Interviewer: A lone lysine sits among the hydrophobic and acidic side chains of a mostly helical site on our target, a MerR family transcriptional regulator from Pseudomonadota. The binder is an antibody Fv, numbered sequentially along each chain.

The target sequence is MLSIQDVIDYCDLERGEIEAIAEHEHIPVTVAAEMSEVLLCTPDGVCRLHTMIIENMQHALDAGHFEHVKDLAETYEHLQRTHPMPSQYQPGA

The starting design is VH: EVTLKESGPALVKPTQTLTLTCTFSGFSLSTENSGVGWIRQPPGKALEWLANIDWDDDKYYNPSLKNRLTISKDTSKNQVVLTMTNMDPVDTATYYCARVQGRIILVWGQGTMVTVSS VL: DIQMTQSPSSLSASVGDRVTITCLASEDIDGYLAWYQQKPGKAPKLLIYAGVALESGVPSRFSGSGSGTDYTLTISSLQPEDFATYYCQQNDDYLLTFGGGTKVEIK

Folding the sequences together gives this model.
């Protein structure tokens, strides 16, 4: 059985990014790691990943979990550098 | 839907005390980390933060104005009151109340213009 | 006091231009930065919080970036409704402070 850290080490994303997917989708971290590989294959998948982390921050802010908002913002800054939002995407479709 | 509305006098004479009331809906100050703040903007100038009051009745004031400001709340009425003493013509501004969560200003009222002159 | 220096104080741009506004904090604010848009005669509207997070309903052409003391608001393709004044604001401590604003005008 692979440890959670072993699965994360295979992914192109950092642990915080994988955990953000798991939080958003309410799924195990190992499933979130597999989902991330699919998401990174297309511009729409990358846009979806950005949206997940943004929505997590909105939920944390609404719940008054300011420290979690900060943690997610650091994670999102890293994602913006490594997998930037596709410039042609128009949210709200 | 979150809304906030400022009410109070449009004209105040120098040395008088300004009392502004913020009436809001769509959220409650009984919720953890909920808060209301006041911000002002002189005509054509930048925004200046005045005060915040949190759900647990903690109060925070701009240090440059702290001797002139008092903030209070009535959670059952969804109201926050700001009192500012010794008004001067330089205090002429639009005064906004706003929903604050933690230290983030989320939603602003439309503002009320207060003119201080003789 | 954490002082926020915003630049430029004004700029002129055409529809479709990429616009960049910068905000410099006098000390490390650890990403605790918000951006607001204000149209004449209107209250400010939150665009970005926590340096990078897009508020609900804000178009994706707006983005925030930066860390430490240096922060940037970018509008990737300026639209007619984006002509406004933009303010940054730090919330790293309880004394909330705003930048001086950047007025974005039509060229």
């Amino acid at each position: 059985m692979l440890s959670i850290q072993d699965v994360i080490d295979y992914c192109d994303l950092e642990r915080g990014e994988i955990e953000a997917i798991a939080e958003h989708e309410h799924i195990p971290v190992t499933v979130a790691a597999e989902m991330s590989e699919v998401l990174l294959c297309t511009p729409d998948g990358v846009c979806r990943l950005h949206t997940m982390i943004i929505e997590n921050m909105q939920h944390a802010l609404d719940a008054g979990h300011f420290e979690h908002v900060k943690d997610l913002a650091e994670t999102y800054e890293h994602l913006q550098r490594t997998h930037p939002m596709p410039s042609q995407y128009q949210p709200g479709a | 839907e979150v809304t906030l509305k400022e009410s109070g006098p449009a004209l105040v004479k120098p040395t008088q005390t300004l009392t502004l009331t913020c009436t809001f809906s769509g959220f409650s100050l009984s919720t953890e980390n909920s808060g209301v703040g006041w911000i002002r903007q002189p005509p054509g100038k930048a925004l200046e933060w005045l005060a915040n009051i949190d759900w647990d009745d903690d109060k925070y004031y701009n240090p440059s104005l702290k001797n002139r400001l008092t903030i209070s709340k009535d959670t059952s009425k969804n109201q926050v009151v700001l009192t500012m003493t010794n008004m001067d013509p330089v205090d002429t501004a639009t005064y906004y109340c706003a929903r604050v969560q933690g230290r983030i200003i989320l939603v602003w009222g439309q503002g009320t213009m207060v003119t201080v002159s003789s | 006091d954490i002082q926020m220096t915003q630049s430029p104080s004004s700029l002129s741009a055409s529809v479709g231009d990429r616009v960049t506004i910068t905000c410099l904090a006098s000390e490390d604010i650890d990403g605790y930065l918000a951006w607001y848009q204000q149209k004449p005669g209107k209250a400010p509207k939150l665009l970005i919080y926590a340096g990078v997070a897009l508020e609900s309903g804000v178009p994706s052409r707006f983005s925030g970036s930066g860390s430490g003391t240096d922060y940037t608001l970018t509008i990737s393709s300026l639209q007619p409704e984006d002509f406004a004044t933009y303010y940054c604001q730090q919330n790293d401590d309880y004394l909330l402070t705003f930048g001086g604003g950047t007025k974005v005008e039509i060229k």

Where do they meet?

Designer: The light chain lies across the target's M57, L61 and that lysine, K70, while heavy-chain CDR-H3 also reaches L61. All structures and outcomes here are predicted, not measured.

Interviewer: Light-chain Y32, in CDR-L1, rests against target K70. What does Y32D do?

Designer: It scores above the start and becomes the working design. The aspartate forms a salt bridge with K70, suggesting that the lysine prefers an opposite charge to a ring.

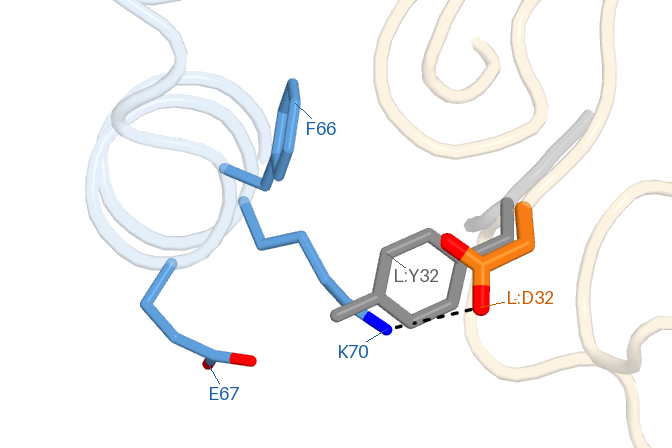
Light-chain Y32D is shown with the old side chain gray, the new one orange, and target F66, E67 and K70 blue. Dashes in these pictures mark polar contacts in a single prediction; only those that persist from model to model count as bonds in the text.

Interviewer: Heavy-chain G102, in CDR-H3, grazes target F66. What about G102A?

Designer: It scores about level, so glycine stays. Alanine and heavy-chain I104 now pack on F66 while heavy-chain N33 and Q101 let go of it, apparently an even trade.

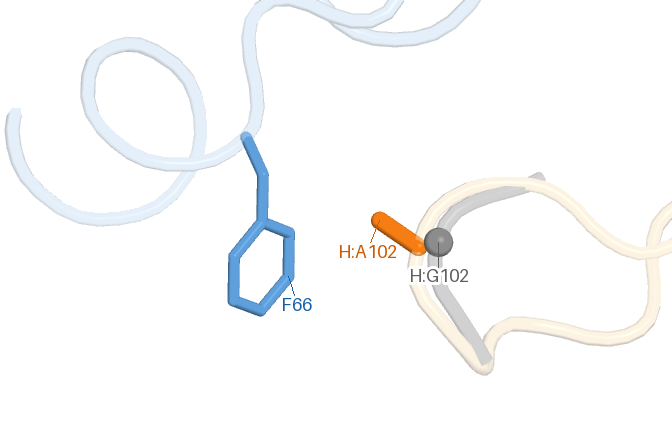
Heavy-chain G102A appears beside target F66.

Interviewer: And heavy-chain L106N, where the CDR-H3 leucine meets target L61?

Designer: That scores far below the working design. Asparagine hardly reaches L61 and the pose shifts, probably because a polar amide is a poor partner for leucine.

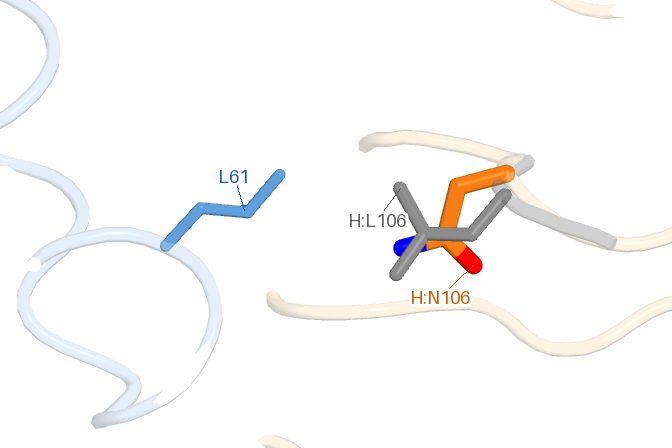
Heavy-chain L106N appears with target L61.

Interviewer: Light-chain V52, in CDR-L2, nestles against target A73, Y76 and E77. How does V52A fare?

Designer: It is computed to be strongly unfavorable. No reliable binding arrangement emerges, so I can only infer that valine's extra methyl groups fill important space.

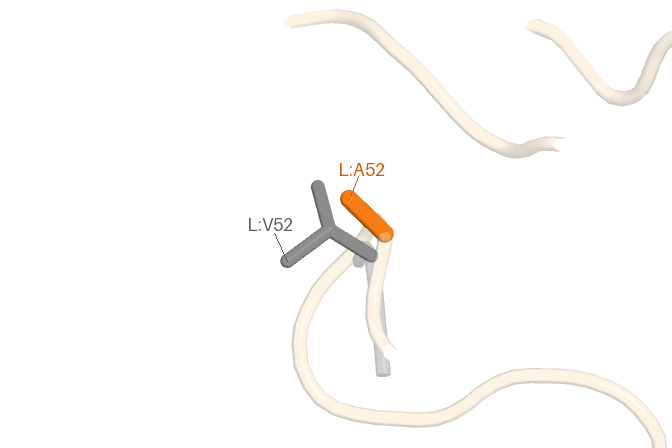
Light-chain V52A is shown in an overlay, without target residues.

Interviewer: Next door, light-chain A53 touches target M57. What happens with A53I?

Designer: The design scores far below the working one, and the antibody's placement becomes uncertain. There may be no room for a larger, branched side chain.

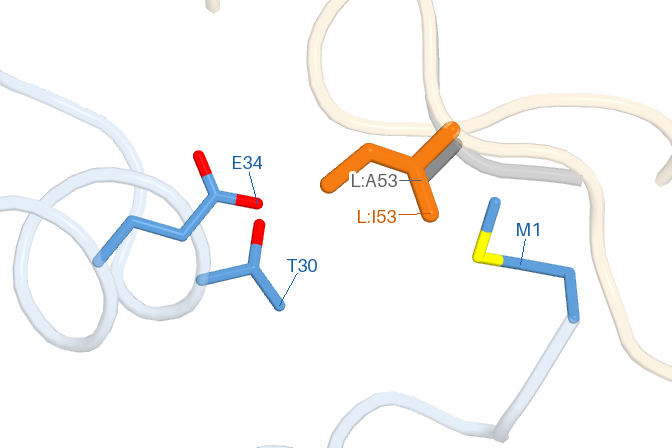
Light-chain A53I is shown in an overlay with target M1, T30 and E34.

Interviewer: Light-chain Y49, a framework residue, contacts target M57, L61 and V69 and hydrogen-bonds to the Q58 backbone. What of Y49N?

Designer: The change is computed to be highly unfavorable, leaving no trustworthy pose. Asparagine presumably cannot cover the hydrophobic surface that the ring spans.

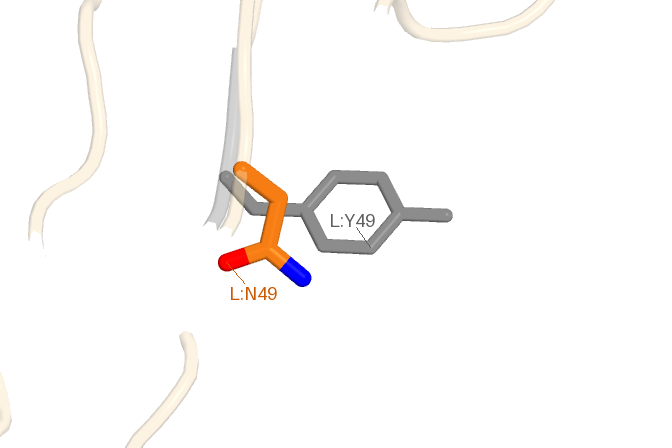
Light-chain Y49N is shown in an overlay, without target residues.

Interviewer: In CDR-L2, light-chain L54 touches target I54, and its backbone hydrogen-bonds to target Q58. Does L54V matter?

Designer: It scores below the working design. Valine keeps both interactions, so the contacts don't explain the drop.

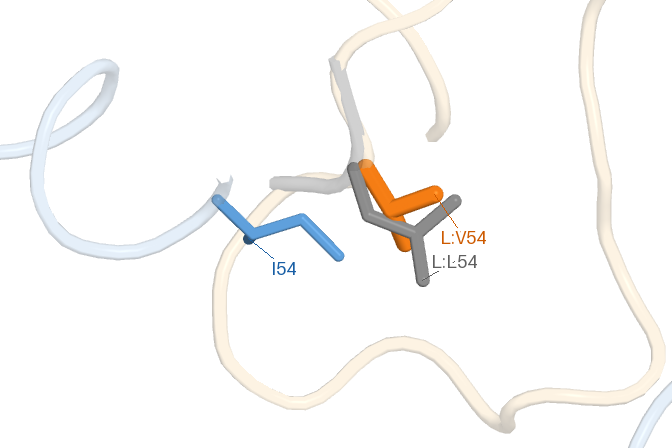
Light-chain L54V appears beside target I54.

Interviewer: Back at heavy-chain L106, against target L61, how does L106Y do?

Designer: It is computed to be unfavorable. Yet tyrosine keeps the L61 contact and both touches and hydrogen-bonds to target D62, which also gains a salt bridge with heavy-chain R99. Perhaps fitting the ring costs more than these contacts repay.

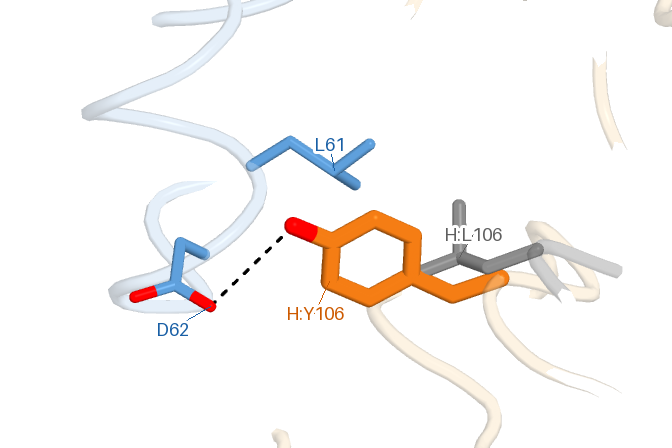
Heavy-chain L106Y appears with target L61 and D62.

Interviewer: Light-chain L95, in CDR-L3, has no consistent target contact. What about L95P?

Designer: It scores above the working design and is carried forward. Proline makes no consistent contact either, but light-chain S60 gains hydrogen bonds to target S87 and Q88. The effect looks indirect, possibly through a stiffer loop.

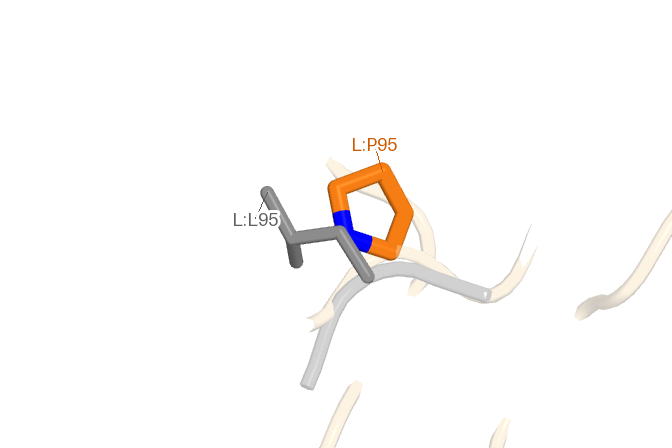
Light-chain L95P is shown without target residues.

Interviewer: Light-chain D32 pairs with target K70. What follows from D32I?

Designer: A score far below the working design. Isoleucine touches K70 without the salt bridge, and the pose moves. Among other rearrangements, heavy-chain Q101 loses its hydrogen bonds to the target backbone while heavy-chain N33 gains one. The charge pair may help position the antibody.

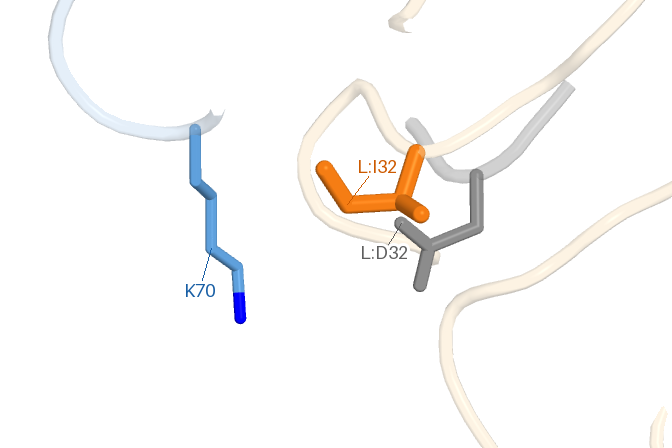
Light-chain D32I appears beside target K70.

Interviewer: Light-chain G31, in CDR-L1, has no lasting partner on the target. How does G31F come out?

Designer: It is computed to be favorable and joins the working design. The ring lies on target A73, E74 and E77, plausibly using helix surface that glycine cannot reach. Other contacts adjust: light-chain V52 picks up target M57, for instance, while light-chain L54 leaves target I54.

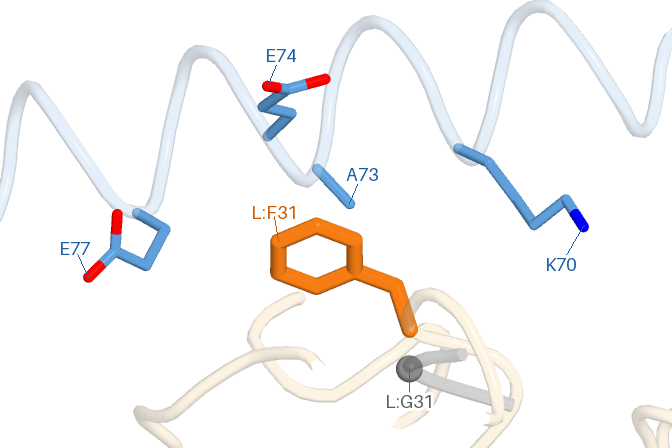
Light-chain G31F appears with target K70, A73, E74 and E77.

Interviewer: Light-chain D32 now packs against target K70 as well as pairing with its charge. And D32E?

Designer: The two score about the same, and aspartate stays. Glutamate keeps both interactions, so charge seems to matter more than length.

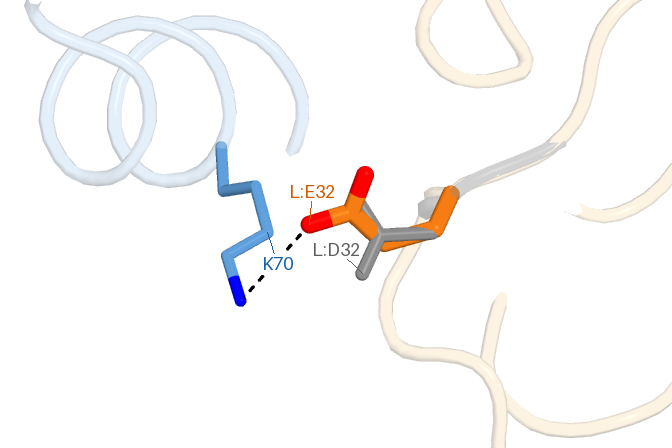
Light-chain D32E is drawn with target K70.

Interviewer: In this working design, light-chain Y49 touches target L61 and bonds to the Q58 backbone. What does Y49N do here?

Designer: Again it scores far below. Asparagine still meets L61, but the hydrogen bond goes, and heavy-chain Q101 loses its hold on L61. The tyrosine may support neighboring contacts too.

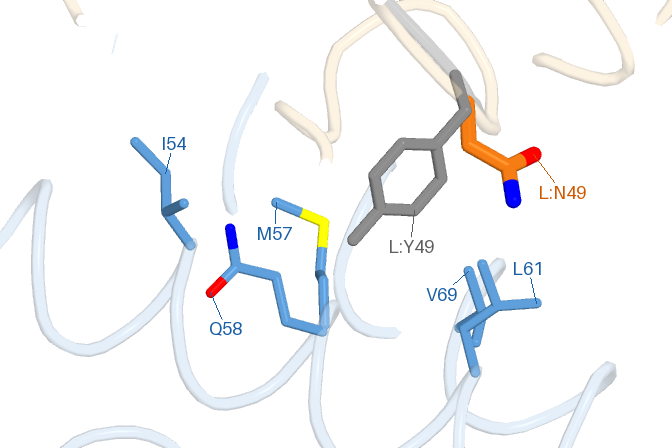
Light-chain Y49N appears with target I54, M57, Q58, L61 and V69.

Interviewer: Light-chain D30 makes CDR-L1's other salt bridge to target K70. What about D30W?

Designer: That is computed to be very unfavorable, and no dependable complex is predicted. Lost charge, added bulk or both could be responsible.

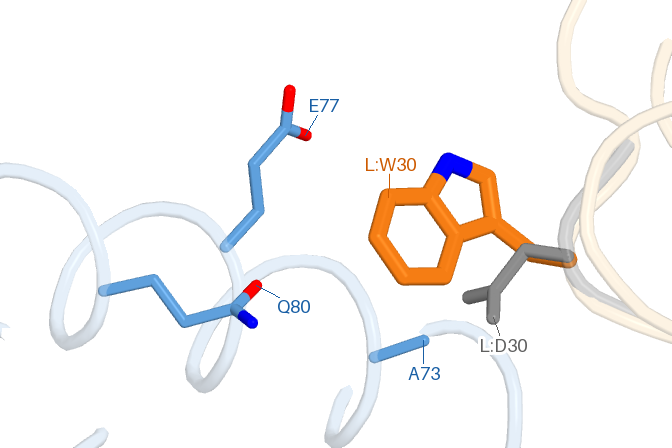
Light-chain D30W is shown in an overlay with target A73, E77 and Q80.

Interviewer: Light-chain F31 covers target A73, E74 and E77. How does F31D compare?

Designer: It scores far below phenylalanine. The ring's packing disappears, aspartate sits near the negative E77, and light-chain V52 loses target M57. Repulsion probably compounds the lost surface.

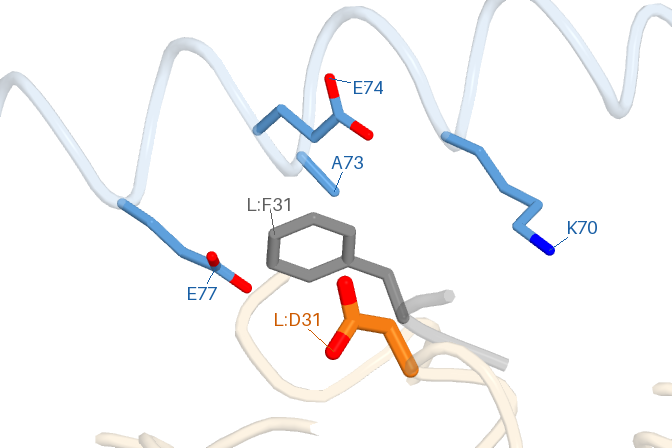
Light-chain F31D appears with target K70, A73, E74 and E77.

Interviewer: And light-chain D32L, replacing the aspartate that touches and pairs with target K70?

Designer: It is computed to be unfavorable. Leucine retains only the packing, which again points to the salt bridge's value.

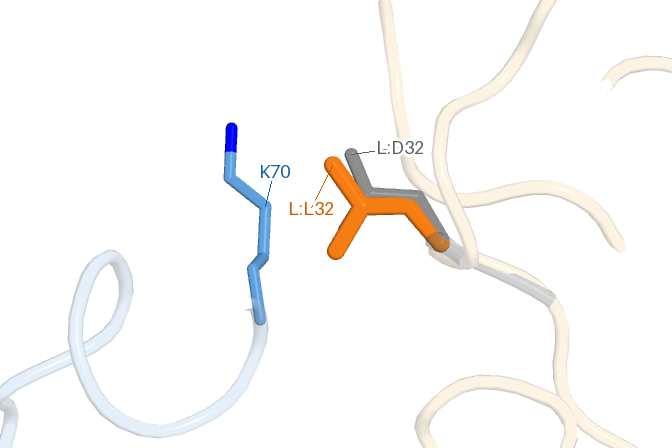
Light-chain D32L appears beside target K70.

Interviewer: Heavy-chain Q101, in CDR-H3, contacts target L61 and F66 and hydrogen-bonds to the backbone of L61 and D62. What does Q101L do?

Designer: It scores roughly even, so glutamine remains. Leucine keeps the packing without the hydrogen bonds, suggesting that those bonds bring little net benefit.

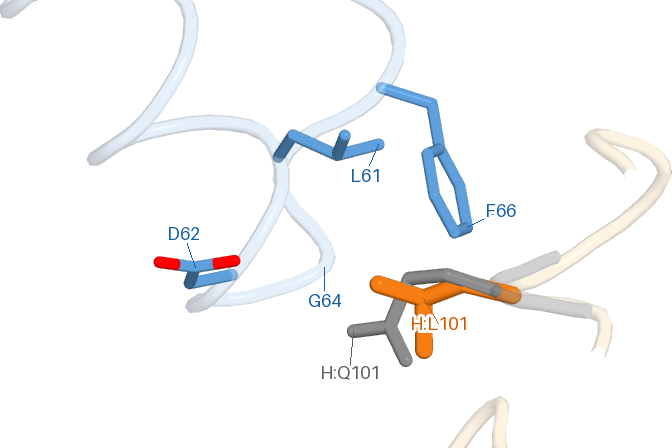
Heavy-chain Q101L appears with target L61, D62, G64 and F66.

Interviewer: What about light-chain F31V, where the ring lies over target A73, E74 and E77?

Designer: It scores below the working design. Valine touches target K70 instead, and seems too short to cover the ring's patch.

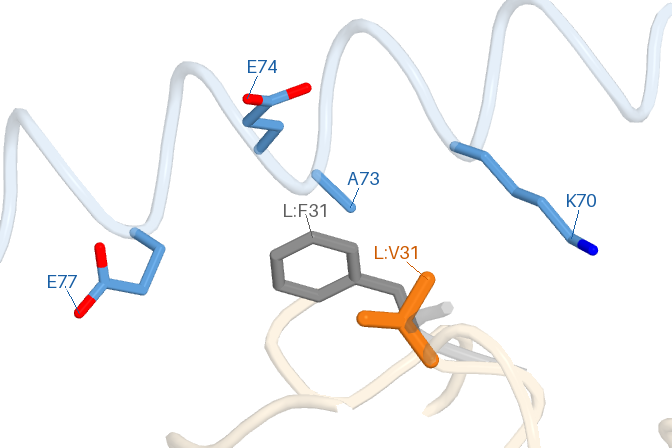
Light-chain F31V is drawn with target K70, A73, E74 and E77.

Interviewer: Which design comes out best overall?

Designer: The one with light-chain G31F/Y32D/L95P, which scores far above the start and has a confidently predicted interface.

Its sequence is VH: EVTLKESGPALVKPTQTLTLTCTFSGFSLSTENSGVGWIRQPPGKALEWLANIDWDDDKYYNPSLKNRLTISKDTSKNQVVLTMTNMDPVDTATYYCARVQGRIILVWGQGTMVTVSS VL: DIQMTQSPSSLSASVGDRVTITCLASEDIDFDLAWYQQKPGKAPKLLIYAGVALESGVPSRFSGSGSGTDYTLTISSLQPEDFATYYCQQNDDYPLTFGGGTKVEIK

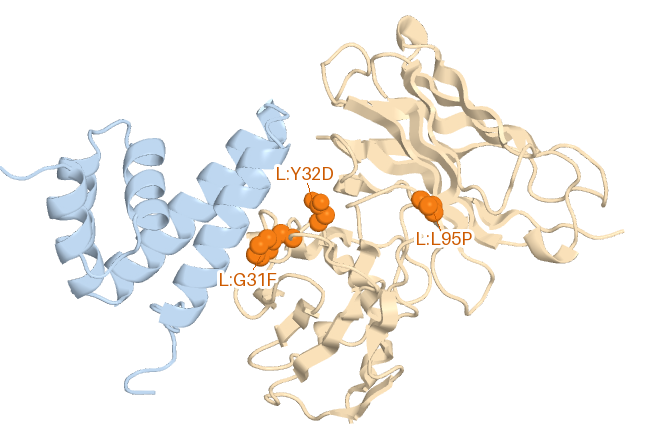
The whole complex shows the target pale blue, the binder pale orange and light-chain G31F/Y32D/L95P as orange spheres.

Interviewer: So what does this target want from a binder?

Designer: The predictions favor acids at light-chain 30 and 32 to pair with target K70, with aspartate or glutamate serving at 32. Between them, they favor phenylalanine at 31 over target A73, E74 and E77. Around target M57, L61 and Y76, they prefer the light-chain Y49 ring, a valine at light-chain 52 and a small alanine at 53.

Leucine is the preferred residue among those compared at heavy-chain 106 and light-chain 54, and proline at light-chain 95 appears to help indirectly. Heavy-chain 101 tolerates leucine, and 102 alanine.

For predicted binding, avoid removing either acid near target K70, placing an acid beside target E77, shrinking the hydrophobic contacts, or crowding light-chain 53.